Editing a nanobody against haloacid dehalogenase

The starting design was a 118-residue nanobody that sat across two helical stretches on the surface of its target, a haloacid dehalogenase. All the structures described here, and every gain, loss or lack of change in binding, came from computation rather than measurement.

Target sequence: MQAIIFDCDGVLADTERDGHLPAFNCTFREVGLPLEWTVEEYAHLVHIGGGKERMATLFDGPLRGTRWDVDRTEQTALLADWHRRKTQHYVDLVASGALPGRPGIRRITEDAATSGCLLAVASTSAEVSVRTVLEHVVGNELASRFSIFAGDIVAAKKPAPDIYLHALKDLEVPASAALVIEDSGIGCQAAIAAGLRVVVTTSIFTGGDDFSGAATVLSSLGDPDLERAITQSSAAGLDWPDVVGFDDLARLFETDARLTGHVTAK

Starting nanobody: EVQLQESGGGLVQAGGSLRLSCAASGSTGIILLMGWYRQAPGKQREVVAVILLSGTPNYVDSVKGRFTISRDNAKNTVYLQMNSLKPEDTAVYYCNVFLVPPGGRSEWGKGTLVTVSS

Folding the sequences together gives this model.
């Protein structure tokens, strides 16, 4: 295993419900939009692979007949402004310390760095948002060792493989030597389409997603003293501890690969 | 439960000054945004000024250079210093805070009347 590529949202921290959603709603208040997204409404939007794309849906629904019912050129300008404001609210929220890292992320990244494994984040979120979460979760020193592939750096977003293919090209690592940690069905599909092995750690919005082709589906990586990992699904012949270590992940790349299977859709 | 305590409204002559304050108390969590909105008779409620958790202010054009918003994060309190007041500034002024527990929500003050006489 030469590299680990993390998704950010739902993988490094539980950012969708507790970071991005309130940052969007704060932006809507700030600019005077006559709406707020509920957690239930937002659960449907998280499957859209970008924040600007999520907000763009407002022009096809609640903003019709309002002063924001404007042409595409003006919509693009509004979306750019709203996304900038939302990004600042998200950064402020993360910097406040309200979003703890997910179980095992810091531990695994420390061990990966010590072992000479390359570390990366691949996300459609704004680069400053991703960097802020990463620095908060793993600390500034360890975060500086990551390659960050974030924002509008690819034309096609997840479930298209483009962000992961871009990451592999820049890292100069073959897909057969890299692991992806994902939380979502669209992220899992993107990684599989790029030829990558995938370990899924489900988040608040993604427990019911289709994870076909993943090596395993876990509740988290686990911590020794707090939350333990629960194996939700796993390929045949794979056993996962309730605290997943770097060596457990590395075993996916060692020894008899003929025994390494994939999770099938249920 | 969150409570908002507004103060500082009243009657003032044109060219005068007032300072509004609003203290948030109770289970506030993170207050991501604090602000002042106003509603003149027969008009819709409009934003006056907002201030981010970082302290970055934003103003509607009609009050730029006359009004100053500030916040004290240790006291969960927002202030609006209103200078060079005009009769057009006459309105009920509402405190607003945007709170983060999950999903985020707004809480509104009851409003404080500002009357600017010519």
């Amino acid at each position: 295993m030469q590299a680990i590529i993390f998704d950010c949202d739902g993988v490094l921290a539980d950012t969708e419900r507790d970071g991005h959603l309130p940052a969007f709603n704060c932006t809507f208040r700030e600019v005077g939009l006559p709406l707020e997204w509920t957690v239930e409404e937002y659960a449907h939007l998280v499957h859209i692979g970008g924040g600007k794309e999520r907000m763009a849906t407002l022009f096809d629904g609640p903003l019709r007949g309002t002063r924001w019912d404007v042409d595409r050129t003006e919509q693009t300008a509004l979306l750019a402004d709203w996304h900038r404001r939302k990004t600042q609210h998200y950064v402020d929220l993360v910097a406040s310390g309200a979003l703890p890292g997910r179980p095992g992320i810091r531990r695994i990244t420390e061990d990966a760095a010590t072992s000479g494994c390359l570390l990366a984040v691949a996300s459609t979120s704004a680069e400053v948002s991703v960097r802020t979460v990463l620095e908060h979760v793993v600390g500034n020193e360890l975060a500086s060792r990551f390659s960050i592939f974030a924002g509008d750096i690819v034309a096609a977003k997840k479930p298209a493989p483009d962000i992961y293919l871009h990451a592999l090209k820049d890292l100069e690592v073959p897909a057969s030597a890299a692991l992806v940690i994902e939380d979502s069905g669209i992220g899992c599909q993107a990684a599989i389409a790029a030829g990558l092995r995938v370990v899924v750690t489900t988040s608040i919005f993604t427990g019911g997603d289709d994870f076909s082709g993943a090596a395993t589906v876990l509740s988290s990586l686990g911590d020794p003293d707090l939350e333990r990992a629960i194996t939700q699904s796993s390929a045949a012949g794979l056993d996962w501890p309730d605290v997943v270590g770097f060596d457990d992940l590395a075993r996916l790349f060692e020894t008899d690969a003929r025994l390494t299977g994939h999770v099938t859709a249920k | 439960e969150v409570q908002l305590q507004e103060s500082g409204g009243g009657l003032v002559q044109a060219g005068g000054s007032l300072r509004l304050s609003c203290a948030a108390s109770g289970s506030t969590g993170i207050i991501l945004l604090m602000g002042w909105y106003r509603q003149a008779p027969g008009k819709q409620r409009e934003v006056v000024a907002v201030i981010l958790l970082s302290g970055t202010p934003n103003y509607v054009d009609s009050v730029k250079g006359r009004f100053t918003i500030s916040r004290d994060n240790a006291k969960n309190t927002v202030y609006l210093q209103m200078n060079s007041l005009k009769p057009e500034d006459t309105a009920v002024y509402y405190c607003n805070v945007f709170l983060v527990p999950p999903g985020g929500r707004s809480e509104w003050g009851k409003g404080t009347l500002v009357t600017v006489s010519s």

Residues are numbered sequentially along each chain, not by an antibody convention. In CDR1, the binder's L32 lay against target C26, H89 and L93, and its L33 against target C26 and E30. From CDR2, V50, L52 and L53 met the target's E30, H89 and D92, respectively. CDR3 placed F98 on target P22, N25 and C26, V100 on target P22 and L93, and P102 on target R17, while the backbone of its G103 hydrogen-bonded to target N25.

The target's R29 had several partners: the binder's S106 hydrogen-bonded to it, framework Y37 bonded to its backbone, and framework W108 rested against it. Each edit was made to the baseline, meaning the best design so far, and compared with it.

Trial 1. V100T in CDR3 was a predicted loss for binding. The valine had sat against target P22 and L93, both nonpolar, whereas the threonine variant could not be placed on the target with confidence. Threonine has nearly the same shape but swaps a methyl for a hydroxyl, so the likely cost was a polar group in a greasy spot. The starting design remained the baseline.

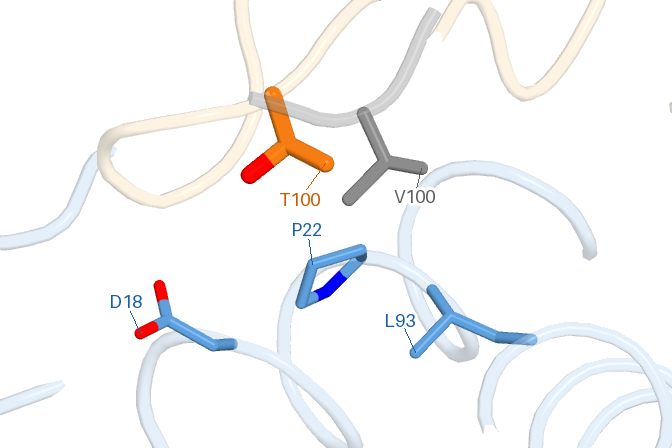
V100T beside target D18, P22 and L93, with the old side chain in gray, the new one in orange and target residues in blue. The close-ups each come from a single predicted structure, whose polar contacts are dashed; the text goes by what most predictions agree on, which may be fewer bonds.

Trial 2. With L32D in CDR1, the binder was predicted to hold the target more loosely. The leucine had bridged the two helical stretches, touching target C26 on one and H89 and L93 on the other. No reliable pose emerged for the aspartate. A carboxylate is costly to bury, and the target's acidic D92 was nearby, so both dehydration and repulsion may have counted against it. The edit was dropped.

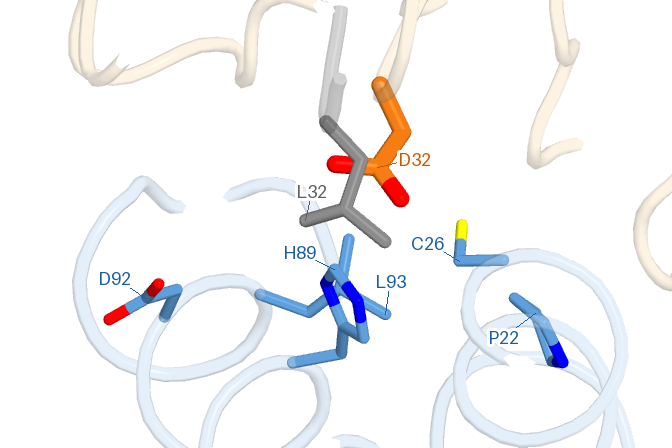
L32D among target P22, C26, H89, D92 and L93.

Trial 3. Computed affinity after F98I in CDR3 stayed about level with the baseline. The phenylalanine had covered target P22, N25 and C26, while the isoleucine met N25 and R29. Elsewhere, binder L32 reached target P22, and binder L33 and N96 engaged target R29, the latter by a hydrogen bond. In exchange, L33 left target E30, and the hydrogen bonds from binder Y37 and G103 disappeared. The interface seemed to rearrange around a smaller hydrophobe with no net benefit, and F98 stayed.

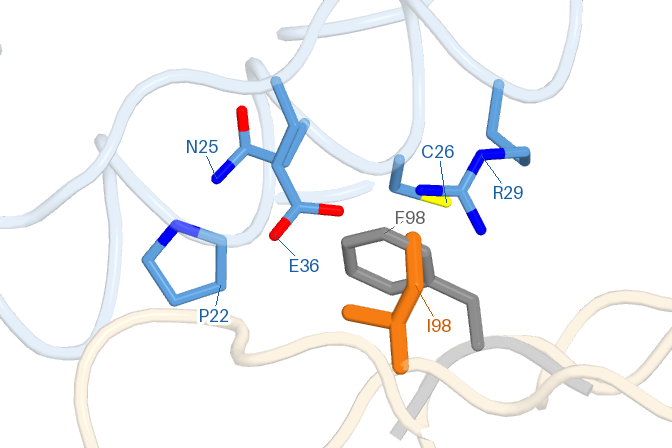
F98I with target P22, N25, C26, R29 and E36.

Trial 4. S54G in CDR2 counted as a loss for modelled binding. The serine had only grazed target D92, yet the glycine variant had no well-defined position on the target. So light a contact hardly explains the result, though glycine may have loosened the loop. The serine was kept.

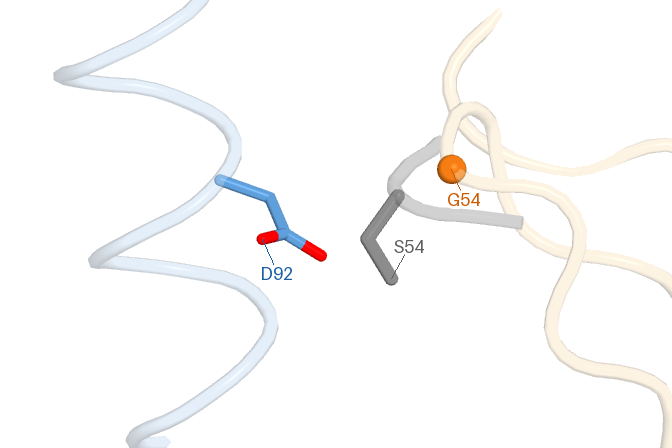
S54G next to target D92.

Trial 5. Once F98Y was made, the binder was expected to bind less tightly. The ring's contacts with target P22, N25 and C26 gave way to an uncertain pose. Tyrosine adds only a hydroxyl, which perhaps lacked room or a hydrogen-bonding partner. Since isoleucine had been tolerated, the site appeared to prefer a wholly nonpolar side chain. The baseline was unchanged.

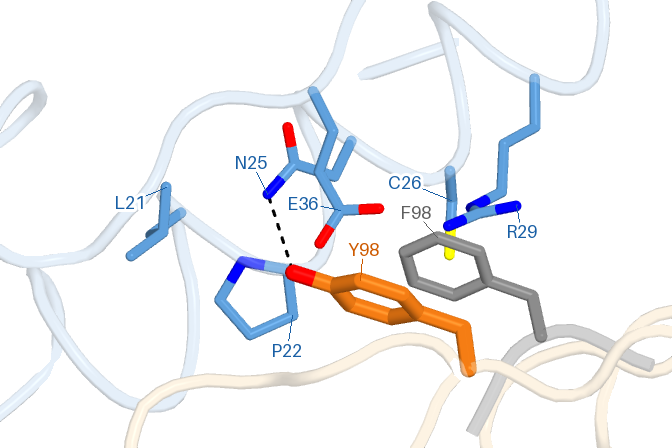
F98Y near target P22, N25, C26 and R29.

Trial 6. Predicted affinity fell following G104N in CDR3. The glycine had made only glancing contact with target P22 and N25, and the asparagine variant found no convincing way to sit. Glycine can adopt backbone angles that other residues resist, so a side chain may have distorted the loop or crowded the target. The edit was not kept.

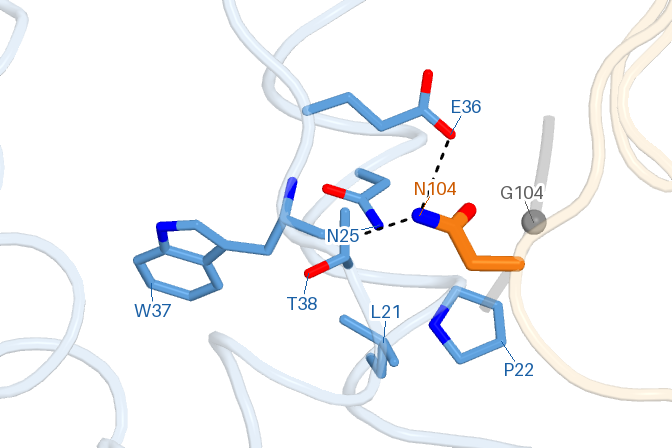
G104N in the neighborhood of target P22, N25 and E36.

Trial 7. I30T in CDR1 was a setback for predicted binding. The isoleucine had brushed the target's L93, S96 and A98, and with threonine the complex could not be modelled confidently. Even this peripheral position may have benefited from a sizeable hydrophobe, either to cover target L93 or to support its own loop. The isoleucine remained.

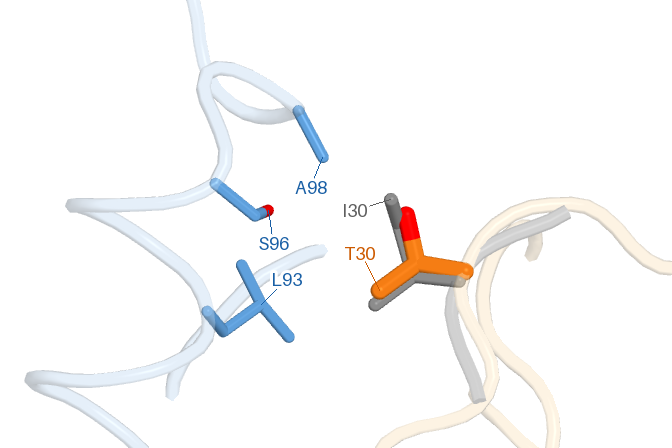
I30T beside target L93, S96 and A98.

Trial 8. Carrying G104P, the binder was modelled as binding more weakly. The glycine's faint contacts with target P22 and N25 were again replaced by an unresolved pose. Proline and asparagine have little in common chemically, which suggested that the position needed glycine's small size or backbone freedom. This edit was also set aside.

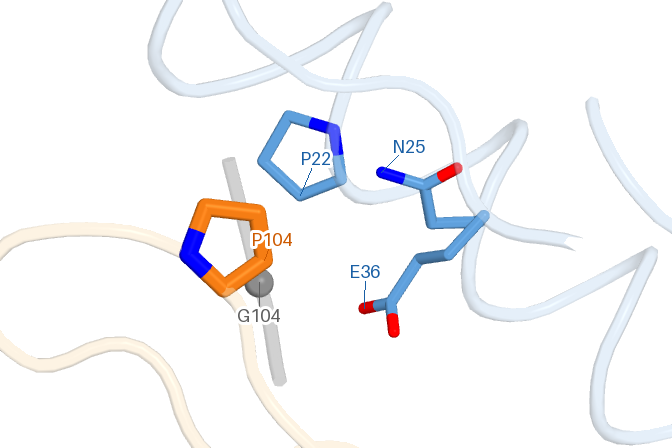
G104P with target P22, N25 and E36.

Trial 9. Relative to the baseline, computed affinity decreased with F98G. The edit removed the whole side chain that had covered target P22, N25 and C26, and no dependable pose resulted. Taken with the isoleucine and tyrosine variants, this implied a need for nonpolar bulk, though not necessarily a ring. The starting design still stood.

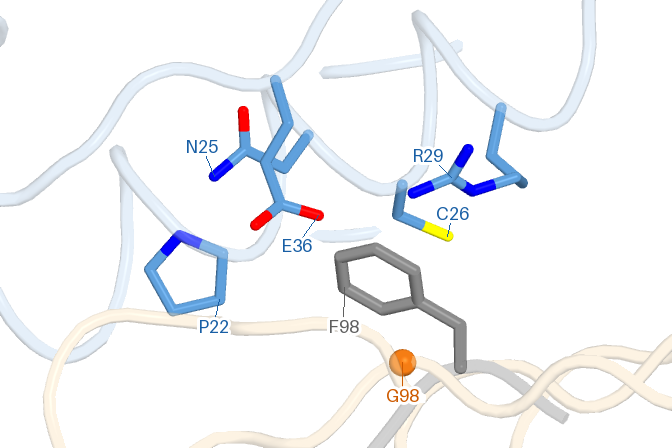
F98G facing target P22, N25, C26 and R29.

Trial 10. I30S was a loss for binding in the prediction. In place of the isoleucine's light touch on target L93, S96 and A98, the serine left the binder's placement in doubt. Both small hydroxyl-bearing replacements had now fared worse, consistent with a preference for a larger, greasier residue. The edit was discarded.

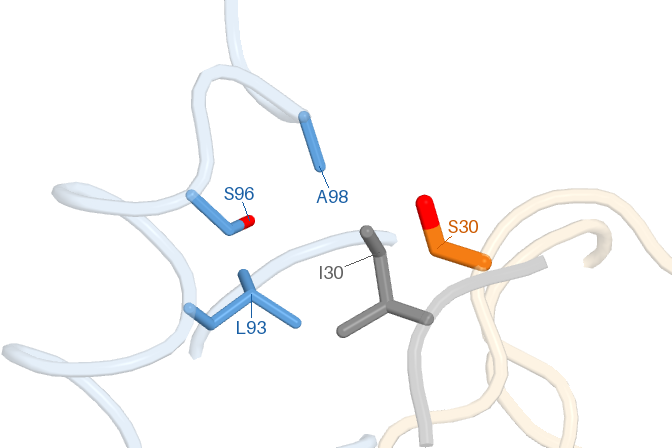
I30S alongside target L93, S96 and A98.

Trial 11. With S54R in place, the binder was predicted to grip the target less well. An arginine might have paired with target D92, which the serine had just reached, but the variant yielded no trustworthy pose. As glycine had also done worse, serine's small polar side chain may have suited the loop, although the contacts did not establish why. The baseline kept S54.

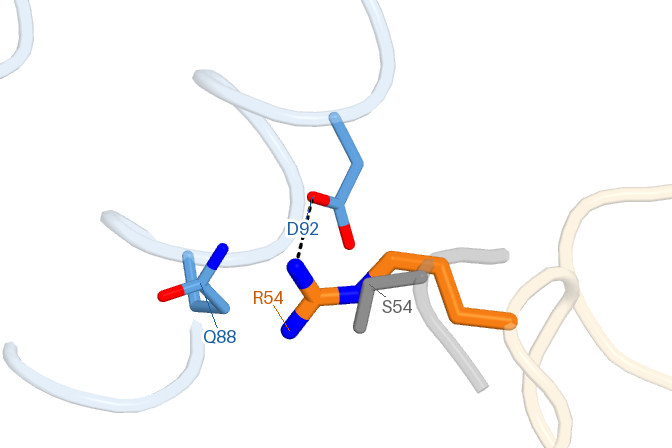
S54R near target Q88 and D92.

Trial 12. Predicted affinity increased following G103S in CDR3. The glycine backbone had hydrogen-bonded to target N25, whereas the serine made no persistent contact with the target. Meanwhile, binder L33 gained packing against target R29. The benefit was therefore probably indirect, perhaps a change in the loop that let the binder settle differently. The G103S variant became the baseline.

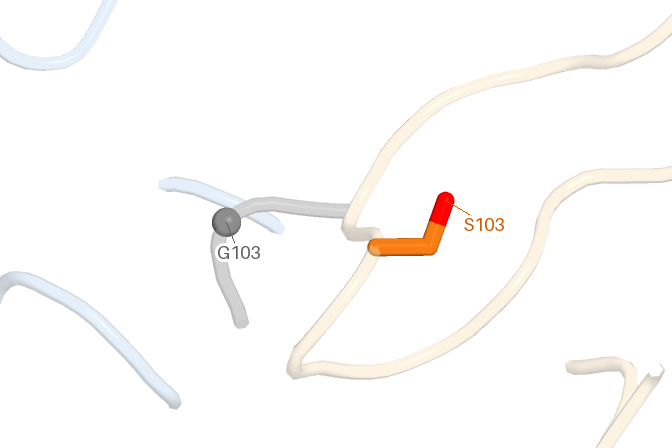
G103S, with the old binder laid onto the new pose and no target residue close enough to be drawn.

Trial 13. L52A in CDR2 was a gain for computed binding. The leucine had rested on target H89, while the alanine only skimmed H89 and D92. Nearby, binder S54 formed a hydrogen bond to target D92. Farther away, binder L33 and Y37 lost their packing on target R29, and binder S106 lost a hydrogen bond it had made to target E36 in the baseline. Trimming the side chain may have let CDR2 sit more comfortably on the helix, but the contacts alone did not account for the gain. L52A was carried forward with G103S.

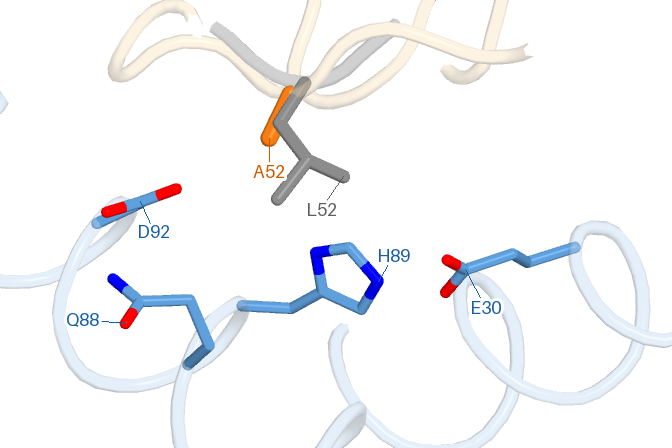
L52A with target E30, Q88, H89 and D92.

Trial 14. Once N58Y was introduced in CDR2, the binder was expected to bind more loosely. The asparagine had scarcely reached target E30 and R85. The tyrosine packed against both, and binder Y37 regained its contact with target R29. Added contact thus did not explain the outcome, though the ring may have shielded two charged residues from water without compensating them. The baseline retained N58.

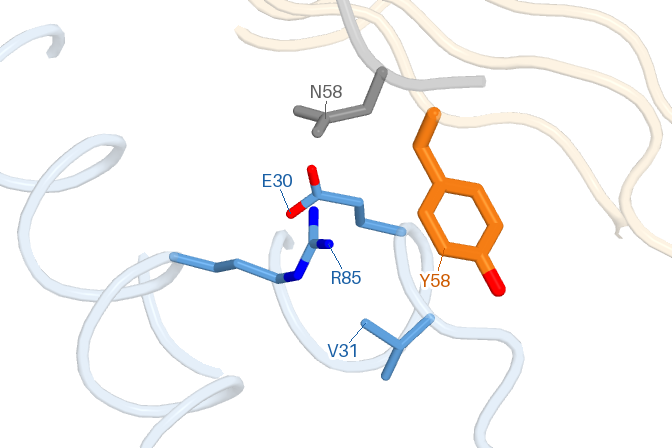
N58Y beside target E30, V31 and R85.

Trial 15. Modelled affinity rose above the baseline with L53R in CDR2. Like the leucine, the arginine packed on target D92. Its positive charge plausibly suited that acidic residue better, although no salt bridge was identified. Binder I30 now packed on target D92 and L93, and binder L33 returned to target R29, while binder L32 and S54 lost their respective packing and hydrogen bond with D92. The edit was kept.

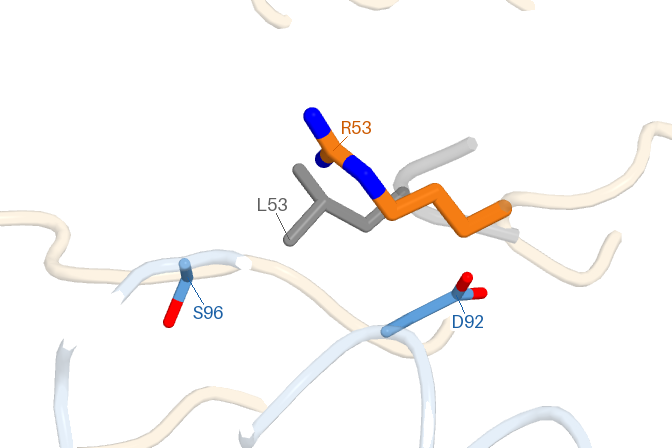
L53R near target D92 and S96.

The best design combined G103S, L52A and L53R. Its predicted binding was far better than that of the starting design, though the modelled interface was only moderately certain.

Final nanobody: EVQLQESGGGLVQAGGSLRLSCAASGSTGIILLMGWYRQAPGKQREVVAVIARSGTPNYVDSVKGRFTISRDNAKNTVYLQMNSLKPEDTAVYYCNVFLVPPSGRSEWGKGTLVTVSS

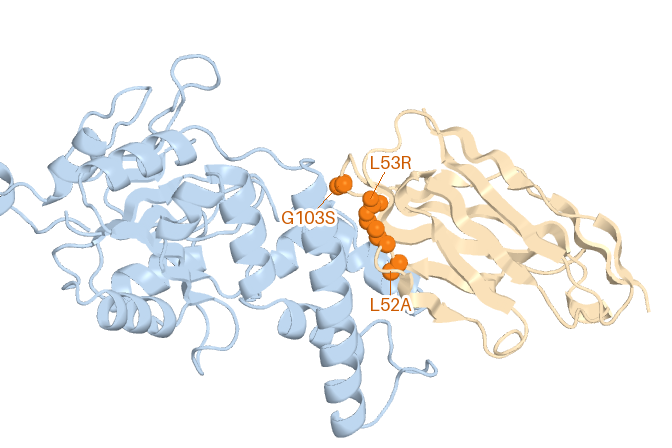
The whole final complex, with the target in pale blue, the binder in pale orange and the side chains that differ from the start as orange spheres.

For this target, the predictions favored a nonpolar core over its P22, C26 and L93. On the binder, that meant leucine at 32, valine at 100 and a substantial hydrophobe at 98, where isoleucine did about as well as phenylalanine. Binder I30 extended the cover to the target's D92, L93 and S96. Around the core, binder L33 lay on target R29 and E30, binder V50 on E30, and binder N96 and S106 hydrogen-bonded to R29, though these four were never varied.

Near the target's H89 and D92, the models preferred a small side chain at binder position 52, arginine at 53 and serine at 54. In CDR3, they favored serine at 103 and glycine at 104. They argued against adding polar or charged groups at 30, 32, 98 or 100, removing the side chain at 98, and placing a tyrosine at 58 against the target's charged E30 and R85.